# Reshaping a minibinder against a Pam3 gp18 domain protein

The binder covered an exposed strand edge on the cyanophage baseplate Pam3 plug gp18 domain-containing protein, along with nearby hydrophobic side chains and an acidic rim.

Target sequence: MGRVIEIKKNMIPYRFEIVLCSELFSFLVDYNAVSDSFSVDLYKDQELIVSGEQLVYGSPLFADFSDTRLPSVDLIPCDEANNETVVTWSNLSESVFLFVVEKDGAL

Starting binder sequence: GEEFEEEVRKAKEKVKRAIEENPNPDSFKVVFKFPKSTDVREMFRRLKEEVKQDREINELLEKLRLRKRLILDLENNAIKVEFKKIRRRR

This is the structural model for those sequences.
Amino acid sequence: MGRVIEIKKNMIPYRFEIVLCSELFSFLVDYNAVSDSFSVDLYKDQELIVSGEQLVYGSPLFADFSDTRLPSVDLIPCDEANNETVVTWSNLSESVFLFVVEKDGAL
Amino acid sequence: GEEFEEEVRKAKEKVKRAIEENPNPDSFKVVFKFPKSTDVREMFRRLKEEVKQDREINELLEKLRLRKRLILDLENNAIKVEFKKIRRRR
Repeated sequence: MGRVIEIKKNMIPYRFEIVLCSELFSFLVDYNAVSDSFSVDLYKDQELIVSGEQLVYGSPLFADFSDTRLPSVDLIPCDEANNETVVTWSNLSESVFLFVVEKDGAL
Repeated sequence: GEEFEEEVRKAKEKVKRAIEENPNPDSFKVVFKFPKSTDVREMFRRLKEEVKQDREINELLEKLRLRKRLILDLENNAIKVEFKKIRRRR
């Protein structure tokens, strides 16, 4: 069972701090009811680095760019049962969770 | 200041035009580089809010099934606005 970052849907929008690979990060979680989608803003050392990173099923957050300020792990919203294909209000924190995955797993 | 506010407005309009003028994007980006005299951190905050609140931009993103993210590049005194196609549920 992998590590999960809990998203408290009843508190959105909210900001929380978390330690990933011995580095402190802060996330601001938001929800867009029109598109039924979640997003996060990423802070490192109190500096906003990325805004509007959408939680996309099966896709690591912050993909497709390199920055030394990013967490050294993959953060992937998925369903362990592989029954879902999207992240929605109804399934986040029910069947779909935000998993912390080691990048060196590779292949 | 007045010049700062105008730069915010121009940046938002350029984002909107980039979305409108990309007829079939899988992904694309708009990069804004600013002189060092510009408070890029504040520009980033303002552009984020302006794009989030712009009805026309959001309607275009929904129609085209695009998601967006904004990245602050302090090393280059720049802001990147990136768009990617959302995978269709159906």

The 90-residue binder paired its second strand with the backbone of target Ile49 and Ser51, while its second helix lay alongside. The structures and binding effects described here may be plausible, but all were predicted rather than measured.

Each candidate carried one or more swaps in the reference, the best binder up to that point.

## Candidate 1

Binder Phe44 went to Met, Leu72 to Lys and Lys84 to Asp. On the target, Phe44 had rested against Leu48 and Ile49, the Leu72 backbone had hydrogen-bonded to Ile49 and Arg69, and Lys84 had paired with Asp64.

Computed binding went down sharply, and no reliable pose emerged. Placing an acid near target Asp64 may have contributed, though no swap was isolated.

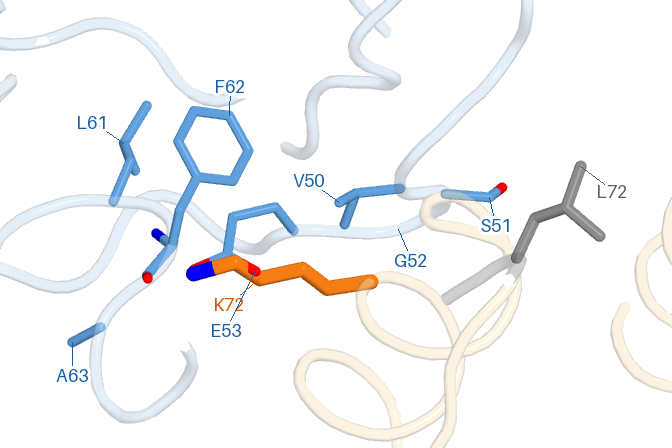
Leu72 to Lys is overlaid on the reference pose near target Val50, Glu53 and Phe62, with the old side chain gray, the new orange and target residues blue. Here and below, any dashes link polar atoms that lie close in one sampled model; the text goes by what most predictions agree on, which may be fewer bonds.

## Candidate 2

Binder Ile71, which sat against target Val50 and Phe65, became Leu.

This was a poorer predicted binder, with an uncertain placement. Isoleucine branches closer to the backbone and suits strands better, so shape probably mattered beyond hydrophobicity.

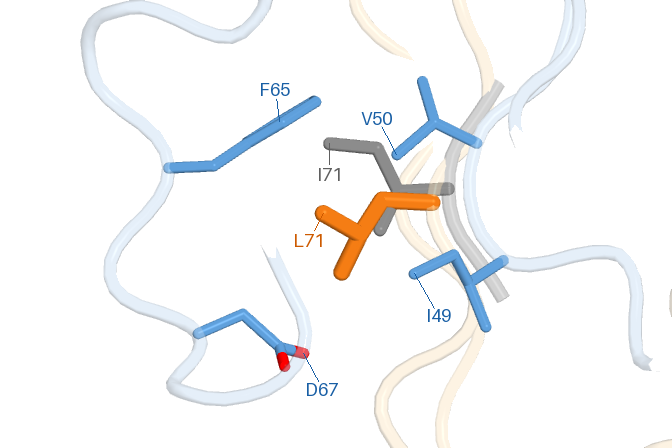
Ile71 to Leu is shown with target Ile49, Val50, Phe65 and Asp67.

## Candidate 3

The swaps were Leu72 to Phe, Lys84 to Arg and Arg87 to Tyr. Leu72 had joined the strand pairing, Lys84 had met target Asp64, and Arg87 had hydrogen-bonded from a loop to the target's Thr85 backbone.

The candidate roughly matched the reference in silico and was not kept. Phe72 preserved the backbone bonds and Arg84 the salt bridge. Tyr87 found no lasting partner, suggesting that the loop's bond was dispensable.

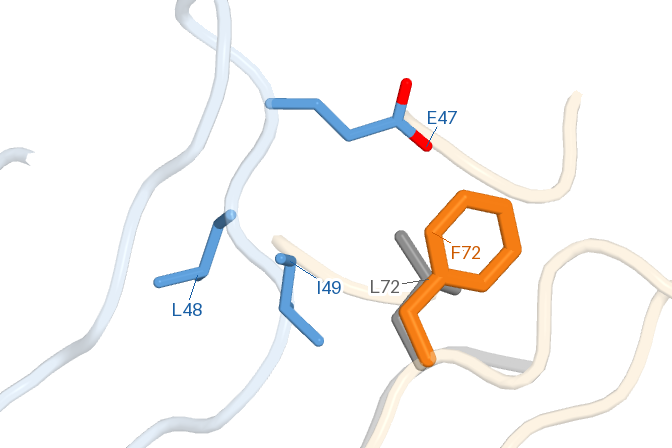
Leu72 to Phe appears beside target Glu47, Leu48 and Ile49.

## Candidate 4

Binder Arg69 became Lys. From the second strand, the arginine had formed a salt bridge with target Glu53, leaned on Phe65 and hydrogen-bonded to the Ala63 backbone.

The calculation strongly disfavored the swap and gave no dependable pose. Positive charge alone was apparently insufficient in this setting.

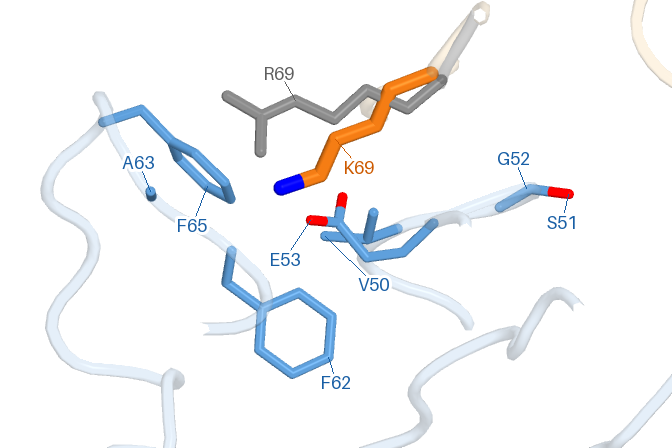
Arg69 to Lys is overlaid on the reference pose near target Glu53, Ala63 and Phe65.

## Candidate 5

Three binder loop residues changed: Leu74 to Phe, Arg87 to Tyr and Arg89 to His. Leu74 had touched target Glu47, while Arg87 had bonded to target Thr85 and Arg89 had grazed it.

Computed binding hardly moved, and the reference stayed. The new side chains made glancing contacts at most. Binder Arg69 traded its bond to target Ala63 for a salt bridge with Asp64, so gains may have offset losses.

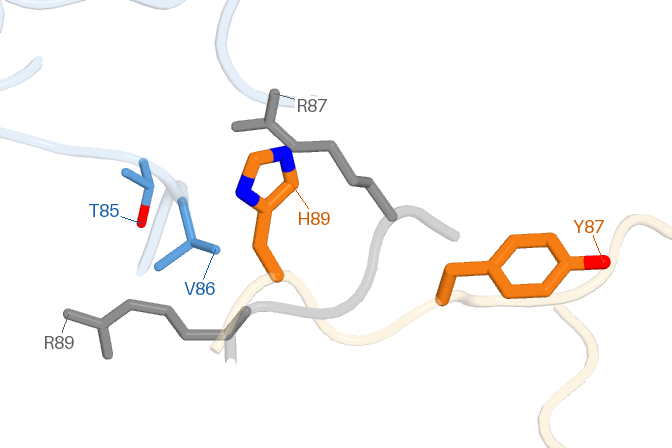
Arg89 to His and Arg87 to Tyr appear with target Thr85 and Val86.

## Candidate 6

This candidate combined Glu62 to Met, Leu70 to Thr and Ile71 to Leu. On the target, Glu62 had brushed Val34, Leu70 had paired backbones with Ser51, and Ile71 had contacted Val50 and Phe65.

It was inferior by the score and could not be placed reliably. Leu71, already unfavorable alone, could have accounted for that.

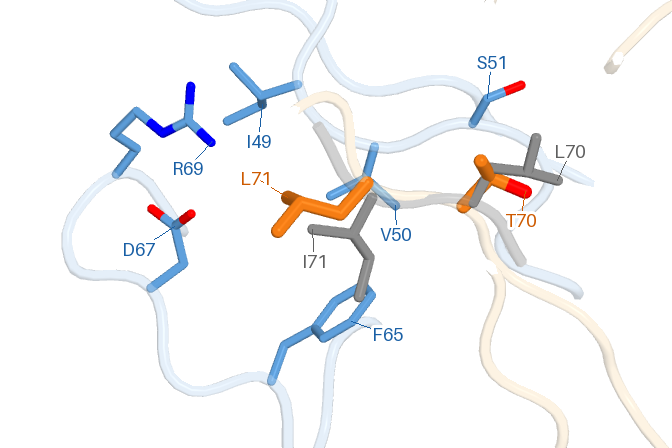
Ile71 to Leu and Leu70 to Thr are shown near target Val50, Ser51 and Phe65.

## Candidate 7

Binder Arg67 went to Met, Arg69 to Lys and Arg87 to Pro. Their target partners had been Gln54 and Val56 for the first, Glu53, Ala63 and Phe65 for the second, and Thr85 for the third.

The calculation rated it about level with the reference, which was retained. Met67 kept target Gln54, Pro87 skimmed it, and Lys69 bridged to both Glu53 and Asp64. The accompanying swaps perhaps let lysine settle as it had not alone.

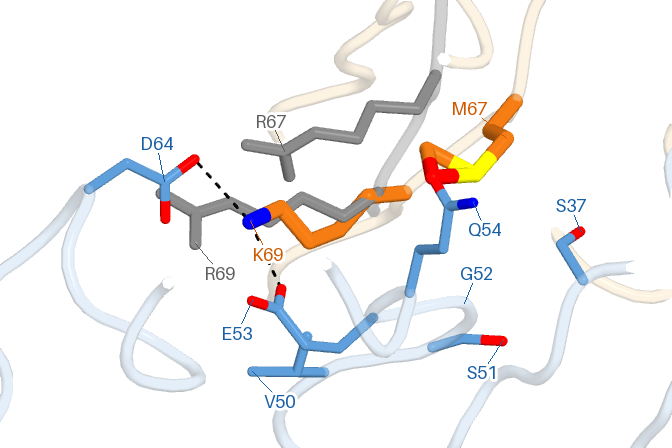
Arg69 to Lys and Arg67 to Met appear with target Glu53, Gln54 and Asp64.

## Candidate 8

Binder Arg69 to Ala trimmed away the side chain that had reached target Glu53, Ala63 and Phe65.

The result was a far poorer predicted binder without a trustworthy pose. A methyl group offers target Glu53 no polar partner, which was a likely cost.

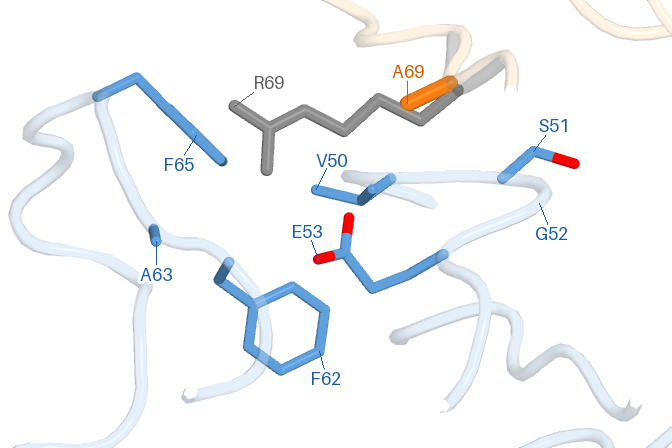
Arg69 to Ala is overlaid on the reference pose near target Glu53, Ala63 and Phe65.

## Candidate 9

The swaps were Phe44 to Tyr, Lys48 to Tyr and Arg89 to His. On the target, Phe44 had covered Leu48 and Ile49, Lys48 had bridged to Asp41 and touched Ser51, and Arg89 had grazed Thr85.

The candidate underperformed badly in silico, leaving its placement unresolved. A lost charge pair or crowding along the helix could have been responsible.

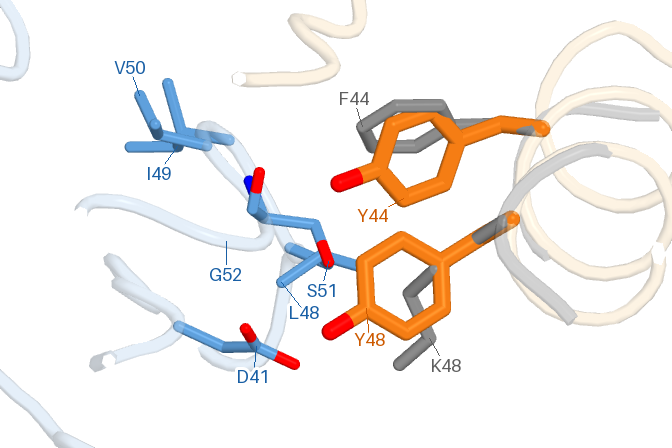
Lys48 to Tyr and Phe44 to Tyr are overlaid on the reference pose near target Asp41, Leu48 and Ser51.

## Candidate 10

Binder Phe44 went to His, Arg45 to Leu and Leu70 to Ala. Phe44 had lain against target Leu48 and Ile49, Arg45 had lacked a stable partner, and Leu70 had paired backbones with target Ser51.

Computed binding went up greatly, and all three swaps entered the new reference. His44 hydrogen-bonded to target Ser51 and the Leu48 backbone while touching Val50. Leu45 settled against target Leu48, Ala70 kept the strand pairing, and binder Ile71 additionally reached target Ile49 and Asp67. Added hydrogen bonds and less bulk plausibly allowed a closer fit, but the credit belonged to the set.

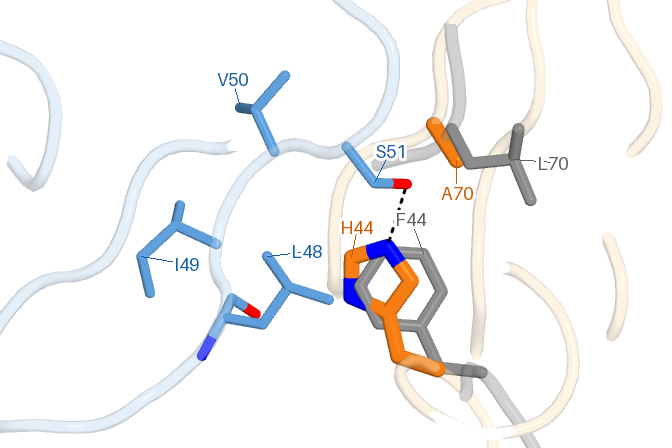
Phe44 to His and Leu70 to Ala appear with target Leu48, Ile49, Val50 and Ser51.

## Candidate 11

Binder Ala70, whose backbone bonded to target Ser51, became Phe.

This was far inferior by the score. Phe70 kept the bond and pressed against Ser51, but binder His44 lost target Val50, and Ile71 lost target Ile49 and Asp67. The ring probably propped the surfaces apart.

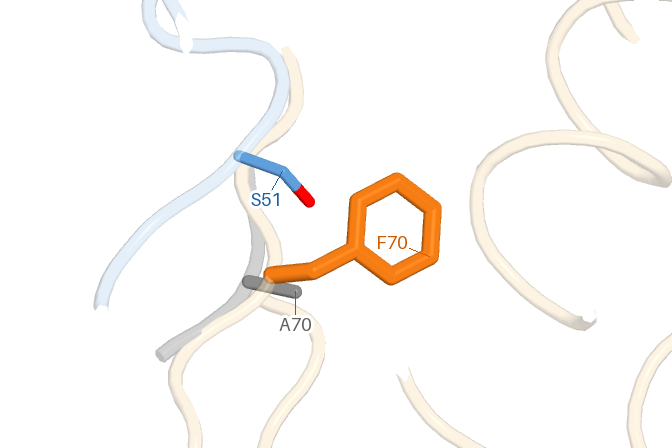
Ala70 to Phe is shown beside target Ser51.

## Candidate 12

This candidate carried Asp26 to Glu, Arg41 to Pro and Ile71 to Leu. Asp26 had made no lasting contact, Arg41 had paired with target Glu47, and Ile71 had nestled among target Ile49, Val50, Phe65 and Asp67.

The calculation disfavored it. Pro41 lost the salt bridge, Leu71 kept only Phe65 and Asp67, and binder His44 let go of target Leu48 and Val50. Leucine's shape and proline's tendency to disturb helices were both possible causes.

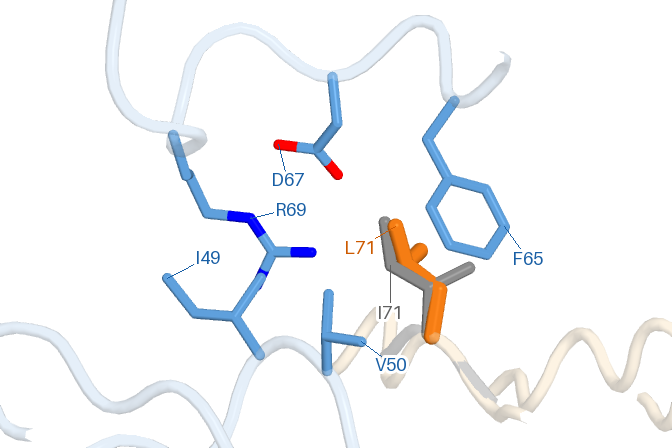
Ile71 to Leu appears among target Ile49, Val50, Phe65 and Asp67.

## Candidate 13

Binder Ile71 went to Leu, Leu72 to Ala and Ile86 to Arg. Ile71 had filled the patch around target Val50, Leu72 had touched target Ile49 besides making backbone bonds, and Ile86 had lacked a steady partner.

Computed binding went down steeply, with no credible pose. Thinning two neighboring strand contacts may have loosened the pairing.

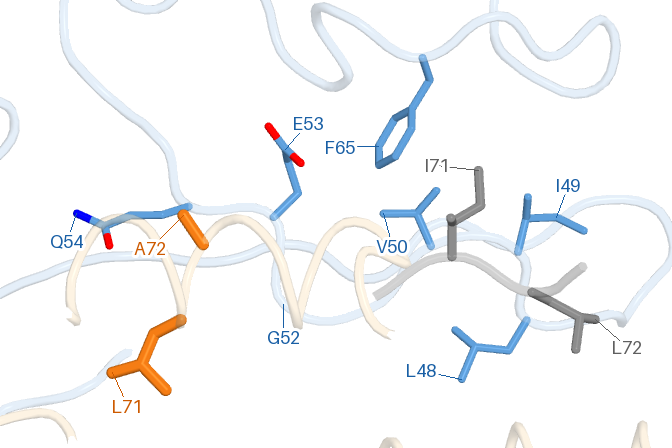
Ile71 to Leu and Leu72 to Ala are overlaid on the reference pose near target Ile49, Val50 and Phe65.

## Candidate 14

The swaps were Arg41 to Met, Glu62 to Thr and Arg67 to Leu. On the target, Arg41 had bridged to Glu47, Glu62 had brushed Val34 and Ser35, and Arg67 had rested on Gln54.

The candidate underperformed in silico, and its pose shifted. Met41 reached target Leu48 and Leu67 touched Gln54 and Val56, but binder His44 and Leu45 lost contacts. The new hydrophobic packing seemingly failed to repay those losses and the missing salt bridge.

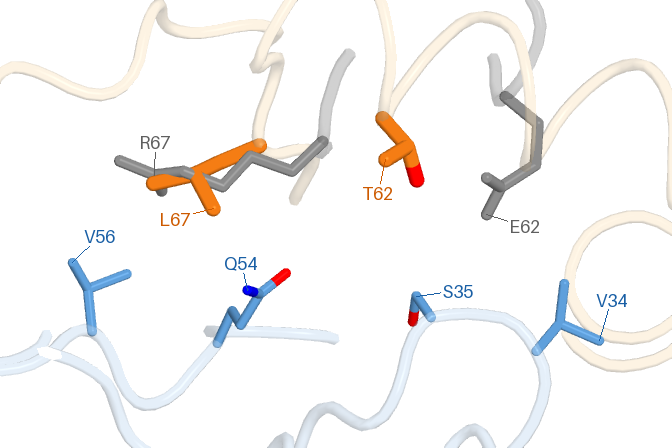
Arg67 to Leu and Glu62 to Thr appear with target Val34, Ser35, Gln54 and Val56.

## Candidate 15

Binder Arg69, still engaging target Glu53, Ala63 and Phe65, became Ser.

Computed binding was essentially unchanged, so the reference stood. Ser69 hydrogen-bonded to Glu53 and still touched Phe65. Its hydroxyl may have supplied what alanine could not, although this reference may also have been more forgiving.

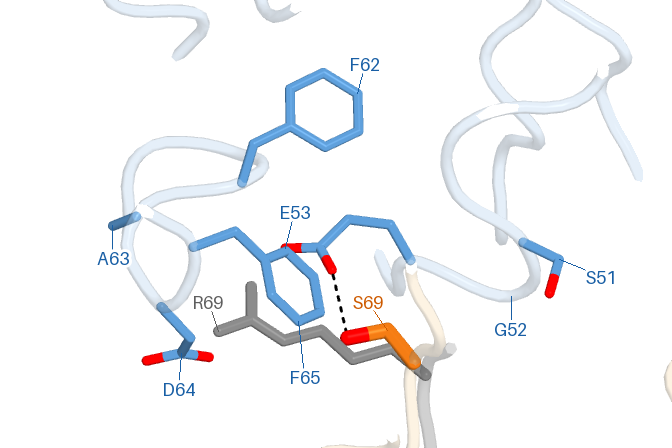
Arg69 to Ser is shown near target Glu53, Ala63 and Phe65.

## Candidate 16

Binder Ile86, a loop residue with no persistent target contact, became Arg.

This was a better predicted binder and became the reference. Arg86 only grazed target Ser35 and Gln54, so its contacts did not explain the gain.

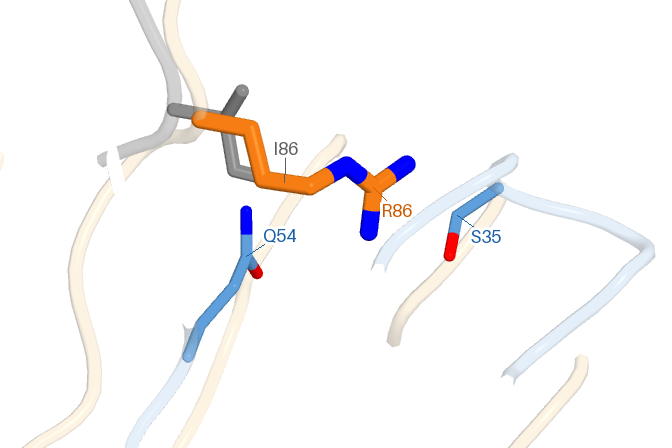
Ile86 to Arg appears with target Ser35 and Gln54.

## What the predictions favored

Candidate 16 was the best overall and a far better predicted binder than the start. It carried Phe44 to His, Arg45 to Leu, Leu70 to Ala and Ile86 to Arg, and its interface was modelled with confidence.

Final binder sequence: GEEFEEEVRKAKEKVKRAIEENPNPDSFKVVFKFPKSTDVREMHLRLKEEVKQDREINELLEKLRLRKRAILDLENNAIKVEFKKRRRRR

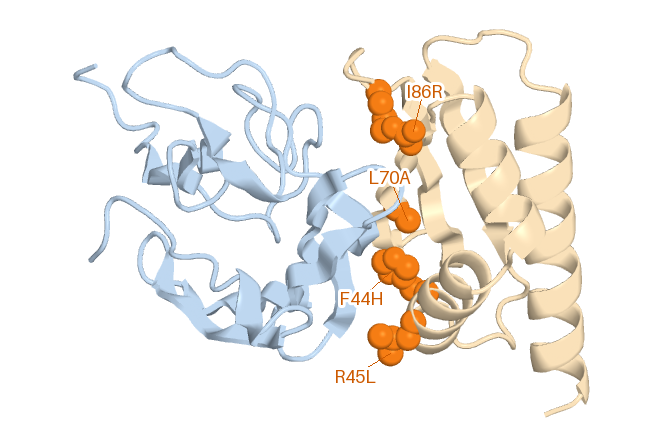
The final complex is shown with the target pale blue, the binder pale orange and side chains that differ from the start as orange spheres.

The predictions favored a binder strand paired with target Ile49 and Ser51, with a small residue at 70, isoleucine at 71 and a large hydrophobic residue at 72. On the helix, they favored hydrogen-bonding His44 and hydrophobic Leu45 over target Leu48, both introduced together with Ala70.

Around that core, binder Arg41, Lys48, Lys52 and Arg69 met target Glu47, Asp41, Asp30 and Glu53, respectively. Position 69 accepted substitutes in some settings, each keeping a polar link to Glu53. Binder loop positions 74, 87 and 89 seemed tolerant, and Arg was preferred to Ile at 86.

The calculations argued against an aromatic ring at binder position 70, Leu at 71 and, in the starting design, a lone Ala or Lys at 69. Less directly, they also discouraged giving up salt bridges to the target's acidic rim.